Nanobody variants against a DUF3168 domain-containing protein

The nanobody covers a surface of β-strands and adjoining loops on its target, a DUF3168 domain-containing protein. Aromatic and aliphatic side chains lie there among many acidic ones, and the binder meets them with all three CDR loops and part of its framework.

Target sequence: MTIFQFGLQSTIYAALNNDSNLTSTLGASVFDDVPENTGYPYVQIGEDQASDFSTKDATGSEVTVEMDIWSRYRGSKEAKEIMDRIHTLLHDSSLTVSGTNLINLRFEFSDLVRDPDGITRHGIMRFRAILLG

Starting nanobody: QVQLVESGGGVVQPGRSLRLSCAASGFISGIVLMGWYRQAPGKQRELVARIQRRRRRINYADSVKGRFTISRDNSKNTMYLQMNSLKPEDTAVYYCAALVRSPSYDSSYHWGQGTQVTVSS

A model of the two together, with the target as the first chain:
Amino acid sequence: MTIFQFGLQSTIYAALNNDSNLTSTLGASVFDDVPENTGYPYVQIGEDQASDFSTKDATGSEVTVEMDIWSRYRGSKEAKEIMDRIHTLLHDSSLTVSGTNLINLRFEFSDLVRDPDGITRHGIMRFRAILLG
Amino acid sequence: QVQLVESGGGVVQPGRSLRLSCAASGFISGIVLMGWYRQAPGKQRELVARIQRRRRRINYADSVKGRFTISRDNSKNTMYLQMNSLKPEDTAVYYCAALVRSPSYDSSYHWGQGTQVTVSS
Repeated sequence: MTIFQFGLQSTIYAALNNDSNLTSTLGASVFDDVPENTGYPYVQIGEDQASDFSTKDATGSEVTVEMDIWSRYRGSKEAKEIMDRIHTLLHDSSLTVSGTNLINLRFEFSDLVRDPDGITRHGIMRFRAILLG
Repeated sequence: QVQLVESGGGVVQPGRSLRLSCAASGFISGIVLMGWYRQAPGKQRELVARIQRRRRRINYADSVKGRFTISRDNSKNTMYLQMNSLKPEDTAVYYCAALVRSPSYDSSYHWGQGTQVTVSS
């Protein structure tokens, strides 16, 4: 059962990719499938995980969506600004997901890790959605 | 706990090949990505190659592109680095590393002990 996952992922991609503050002002490219030799900074929308959230009267899914933020700006500022913008765009947002009802979309956690190369910053964000109907 | 054990280092002549292995054990379901890093005497540790667990996204340092290949064997929980056309500049201690997400959502790197690669005539 992946219909809700594809719809949700497409909706999230559009929300991020169409935001000029994220893609133009902050300069972050957004990808589901990251091209070879992609330049920094970029956001990789990662793997979805879905579990059944059905009731007796309705079919539903609990879906997590992770994404990775990659930055090579001097320091952590660029990665943090990108992550903050993503949070603003997605947390508690009213997105339309084809074929189902998005009950909520909520930020779950984030982490910002310095890559052992000493330069690259790797942000990790997870959101959780409830889709019913 | 994640444990990482490297093998395959050694002394070789320029132009030859080596294959490094990194076997992972323990809490491997928490591994987000794995990679090889190297450190030569007097230099900072640098990325050699990185592979993400789920999307198989691979990154190589410019100095090794076209010569080194990273791969995984999921049935053995082992990552490999095939190093071809070795140069004296590749001489270093090579470390296997894994970025591991804990149940509390903290992420941290776990390291092997390192394996020496020496390229000399």

Numbering runs sequentially along each chain and follows no antibody scheme. All structures and effects on binding are computational judgments of a predicted interface, not measurements.

Candidate 1. Bottom line on Arg50→Trp/Arg57→His/Tyr109→Leu: much poorer predicted binding than the starting design. Beforehand, CDR2 Arg50 rests on target Trp70 and pairs with Asp115, CDR2 Arg57 contacts target Val34 and the Pro35 backbone, and CDR3 Tyr109 hydrogen-bonds to target Asp115. The variant cannot be placed reliably. Removing polar partners of that aspartate may matter, but the edits cannot be separated.

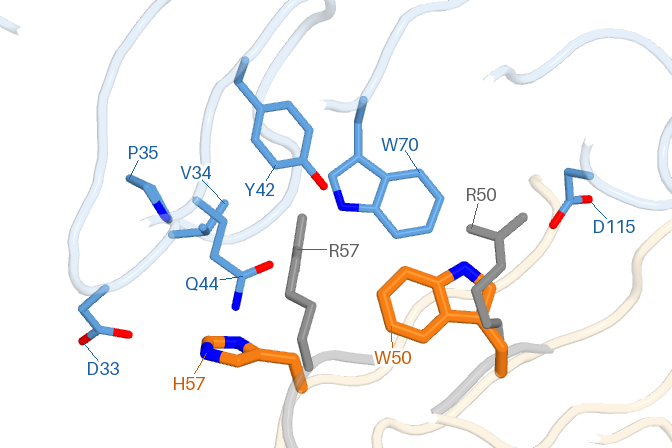
Arg50→Trp/Arg57→His laid onto the earlier pose near target Val34, Trp70 and Asp115, with old side chains gray, new ones orange and target residues blue. Dashes in these pictures mark polar contacts in a single prediction; the description keeps to bonds found in a majority of the models.

Candidate 2. The Val32→Ile variant is predicted to gain affinity and becomes the running best. Valine at this CDR1 position has no lasting target contact, while the slightly larger isoleucine just grazes target Ile124. So faint a contact does not fully explain the gain.

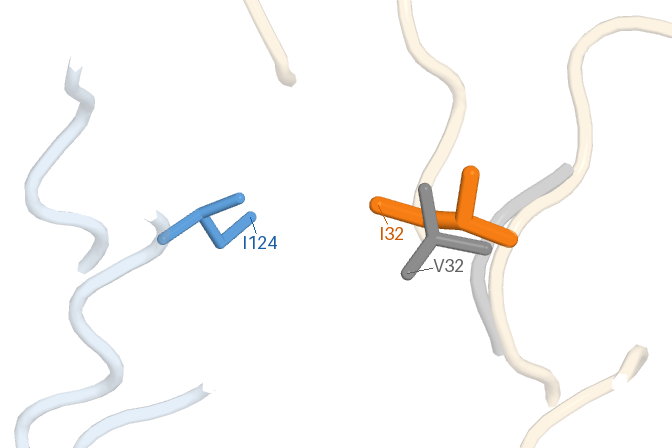
Val32→Ile beside target Ile124.

Candidate 3. When Ser107→Leu is introduced into the running best, modelled binding weakens, and the edit is dropped. The CDR3 serine hydrogen-bonds to target Asp111 through both backbone and side chain. Leucine instead lies against target Asp111, Val113 and Ile124, and binder Arg55 gains contact with target Gly46. The added packing apparently does not repay the lost hydrogen bonds.

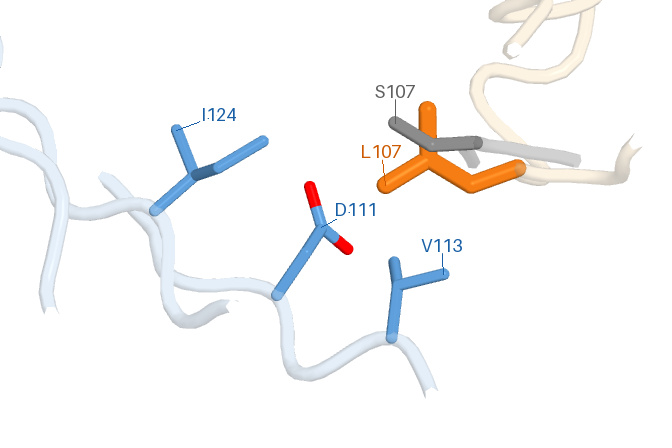
Ser107→Leu with target Asp111, Val113 and Ile124.

Candidate 4. Tyr109→Asp is flagged as sharply down in predicted affinity. The CDR3 tyrosine covers target Val113 and Pro116 and hydrogen-bonds to Asp115, whereas the variant has no dependable pose. Losing the ring and bringing a negative charge near the target's aspartate are both plausible causes. Tyrosine stays.

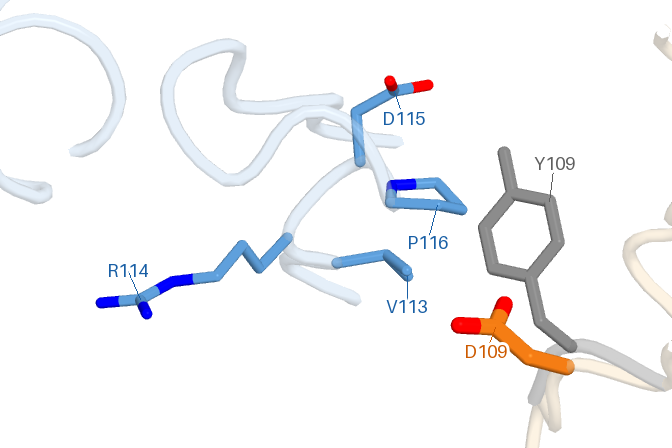
Tyr109→Asp laid onto the earlier pose, with target Val113, Asp115 and Pro116.

Candidate 5. The Tyr105→Val variant's computed affinity is lower than that of the running best, so it is set aside. In CDR3, tyrosine leans on target Phe109, while valine keeps no consistent contact. Its short, branched side chain is probably poorly shaped to reach that ring.

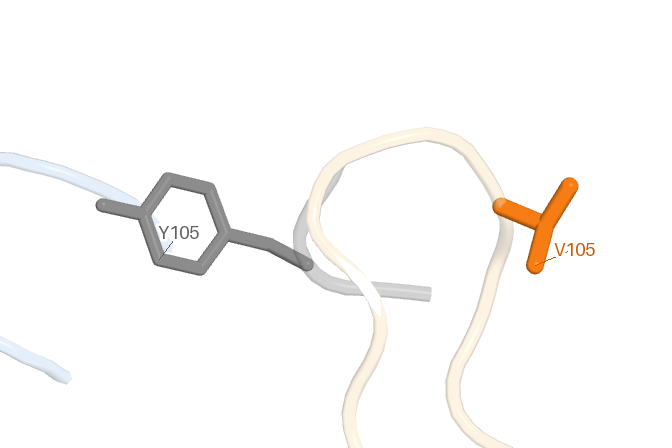
Tyr105→Val with the old binder laid onto the new pose and no target residue near enough to draw.

Candidate 6. Bottom line on Leu33→Tyr/Arg53→Ile/Ser107→Leu: improved predicted binding, and all three edits carry forward. In CDR1, Leu33 only brushes target Trp70, whereas Tyr33 packs against Trp70 and His122 and hydrogen-bonds to Asp68. CDR2 position 53 has no stable contact either way. Binder Leu107 meets target Asp111, Val113 and Ile124, this time keeping the backbone hydrogen bond. Framework Gln44 and Arg45 now touch target Ile119 and Pro116 respectively, while binder Tyr109 leaves target Val113. Tyr33 suits its mixed aromatic and acidic surroundings, but no candidate isolates it, so the gain belongs to the combination.

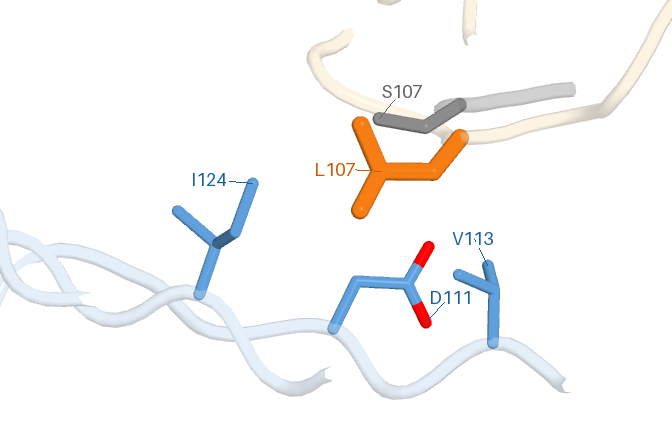
Ser107→Leu, one of this candidate's edits, with target Asp111, Val113 and Ile124.

Candidate 7. The Gln52→Leu variant is expected to lose a great deal of affinity and is not kept. CDR2 Gln52 hydrogen-bonds to target Gln44, and with leucine the complex is no longer modelled with confidence. Leucine is similar in size but lacks the amide, which suggests that polarity matters here.

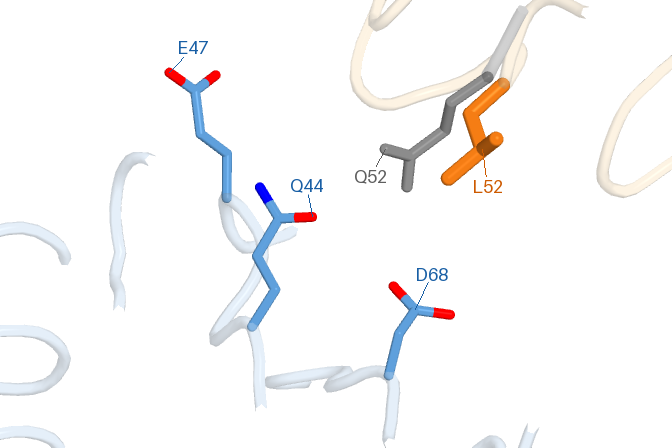
Gln52→Leu with target Gln44, Glu47 and Asp68.

Candidate 8. When Arg101→Tyr enters the running best, predicted binding is greatly weakened. CDR3 Arg101 forms a salt bridge with target Glu66, despite the like charge of target Arg126 nearby. Tyrosine would remove both attraction and repulsion, and it yields no reliable pose. The salt bridge seems to outweigh the repulsion, and arginine stays.

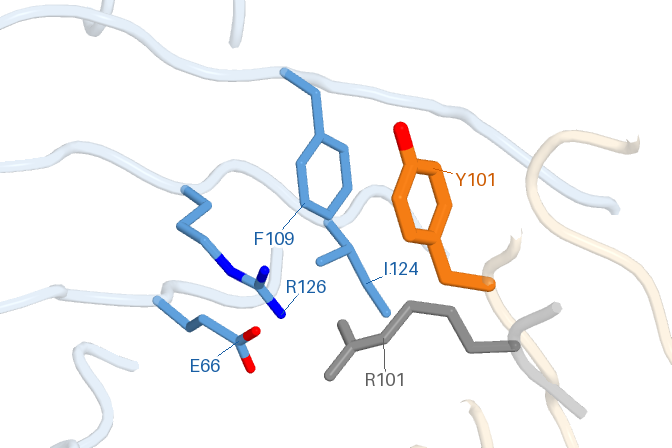
Arg101→Tyr with target Glu66, Phe109, Ile124 and Arg126.

Candidate 9. For Arg50→Glu/Arg54→Lys/Leu107→Ile, the predicted affinity flag points steeply down, and none is kept. CDR2 Arg50 and Arg54 pair with target Asp115 and Glu47 respectively, and CDR3 Leu107 sits over target Asp111, Val113 and Ile124. The variant's placement is too uncertain to assign contacts. Charge reversal beside target Asp115 is a reasonable suspect, though it is not tested alone.

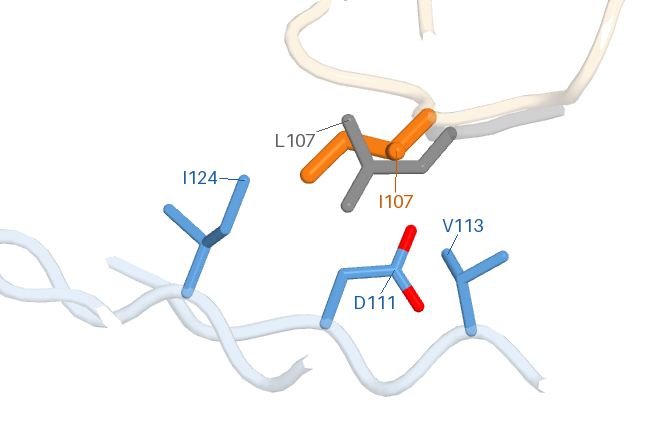
Leu107→Ile with target Asp111, Val113 and Ile124.

Candidate 10. Seemingly, the Tyr105→Asp variant's modelled affinity is about the same as that of the running best, which keeps tyrosine. Aspartate preserves this CDR3 position's contact with target Phe109 and adds a salt bridge to Arg126. A ring thus appears dispensable, perhaps because the charge pair compensates in a way valine cannot.

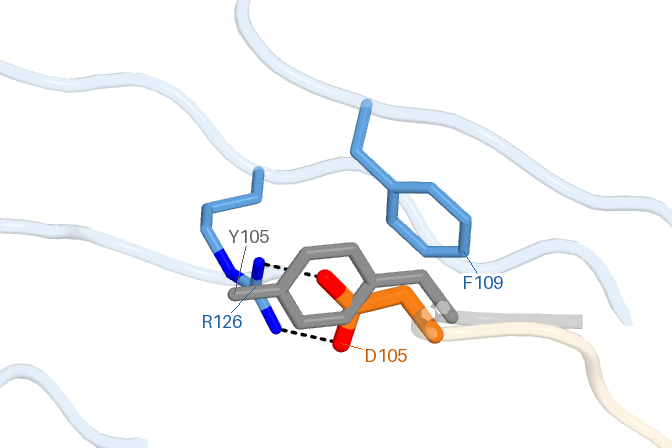
Tyr105→Asp with target Phe109 and Arg126.

Candidate 11. Bottom line on Arg57→Leu: far poorer computed binding, so arginine remains. This CDR2 arginine lies along target Val34 and hydrogen-bonds to Tyr42, while leucine merely skims target Asp33 and Gln44. The position seems to need length and a polar tip. A new hydrogen bond from framework Gln44 to the target's Asp117 backbone does not make up the loss.

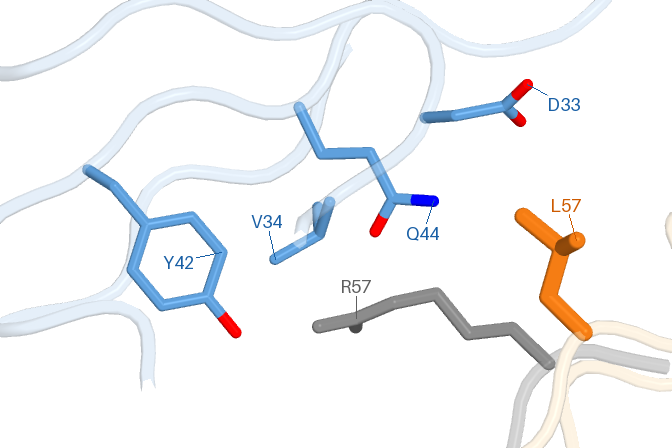
Arg57→Leu with target Asp33, Val34, Tyr42 and Gln44.

Candidate 12. The Arg54→Asn variant is predicted to roughly keep the affinity of the running best, and is not adopted. In CDR2, arginine's packing and salt bridge with target Glu47 shrink to a glancing contact, while binder Arg57 gains a hydrogen bond to target Gln44. Either the salt bridge contributes little or the new bond offsets its loss.

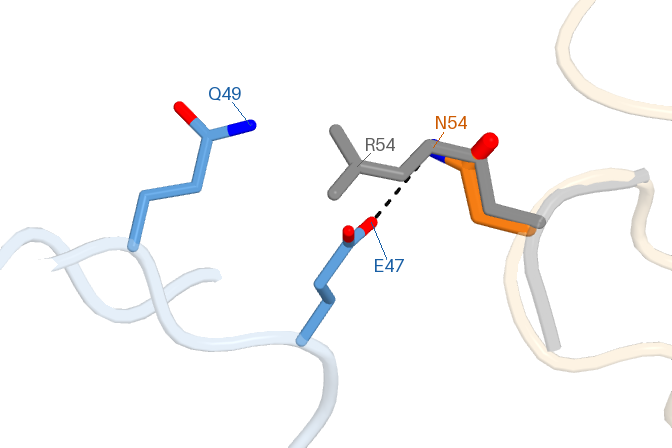
Arg54→Asn with target Glu47 and Gln49.

Candidate 13. When Leu99→Ile is introduced, modelled binding is severely weakened, and leucine is retained. CDR3 Leu99 rests against target Val113, but its isomer gives no trustworthy pose. Branching closer to the backbone may disturb the fit or the loop's shape, though the contacts do not explain so large an effect.

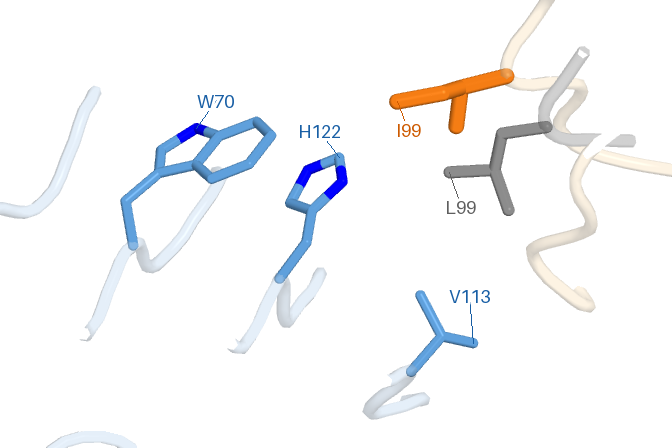
Leu99→Ile with target Trp70, Val113 and His122.

Candidate 14. Tyr109→Phe is flagged as far lower in predicted affinity and is dropped. The CDR3 ring packs against target Val113, Asp115 and Pro116, but loses its hydrogen bond to Asp115. Binder Tyr33 switches from target Asp68 to Asp115, binder Arg55 pairs with Asp68, and framework Gln44 and Arg45 lose their packing. The hydroxyl may therefore help organize the wider interface.

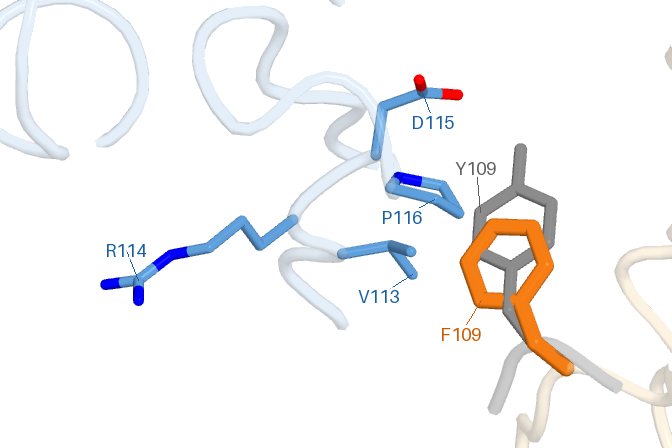
Tyr109→Phe with target Val113, Asp115 and Pro116.

Candidate 15. The Leu107→Gln variant's computed affinity is higher than that of the running best, which it replaces. In CDR3, glutamine keeps the backbone hydrogen bond to target Asp111 and the packing against Asp111 and Ile124, and adds a side-chain hydrogen bond to Asp111. It gives up target Val113, which binder Tyr109 regains, and framework Gln44 leaves target Ile119. Glutamine plausibly combines serine's polarity with leucine's reach.

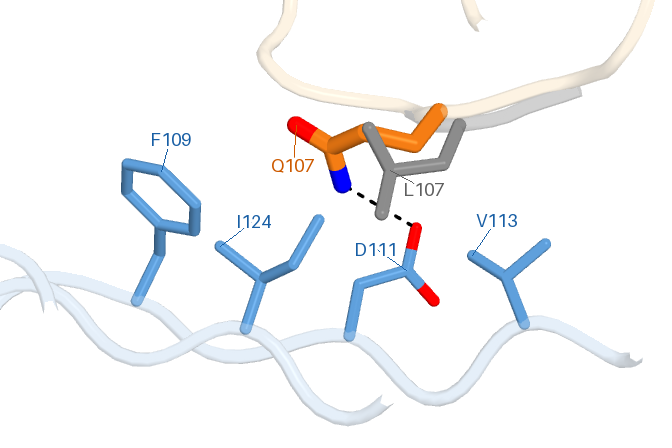
Leu107→Gln with target Phe109, Asp111, Val113 and Ile124.

Candidate 15 is the best of the series, differing from the start by Val32→Ile/Leu33→Tyr/Arg53→Ile/Ser107→Gln. Its predicted binding is far better than the start's, and its interface is modelled with moderate confidence.

Final nanobody: QVQLVESGGGVVQPGRSLRLSCAASGFISGIIYMGWYRQAPGKQRELVARIQIRRRRINYADSVKGRFTISRDNSKNTMYLQMNSLKPEDTAVYYCAALVRSPSYDQSYHWGQGTQVTVSS

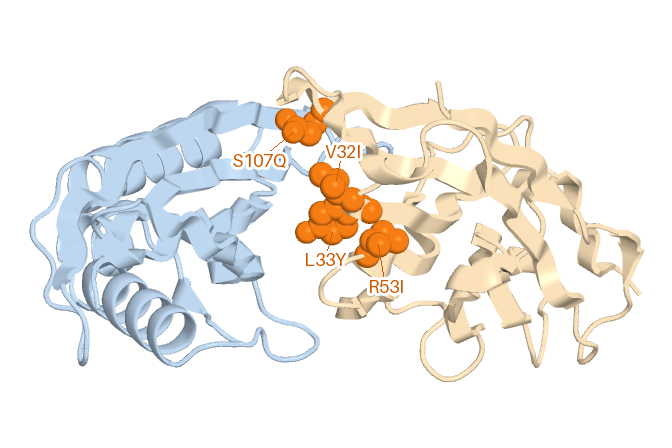
The final complex, with the target pale blue, the binder pale orange and the side chains that differ from the start as orange spheres.

The predictions favor a binder that combines polar pairing with close packing. They prefer binder Gln52 against target Gln44, Arg57 against target Val34 and Tyr42, Arg101 against target Glu66, and a long hydrogen-bonding side chain, glutamine, at 107 against target Asp111. Over target Val113 they prefer Leu99 and Tyr109, hydroxyl included, although that tyrosine's bond to target Asp115 is not evident in the final model. Binder Ile32 is also favored, while support for Tyr33 and Arg50 around target Trp70 comes only from combined edits.

The binder has some latitude at 54, which tolerates asparagine, and at 105, which tolerates aspartate but not valine. The predictions argue against leucine at binder 52 or 57, tyrosine at 101, isoleucine at 99, and aspartate or phenylalanine at 109. More generally, they disfavor trading a hydrogen bond to this surface for a purely hydrophobic side chain.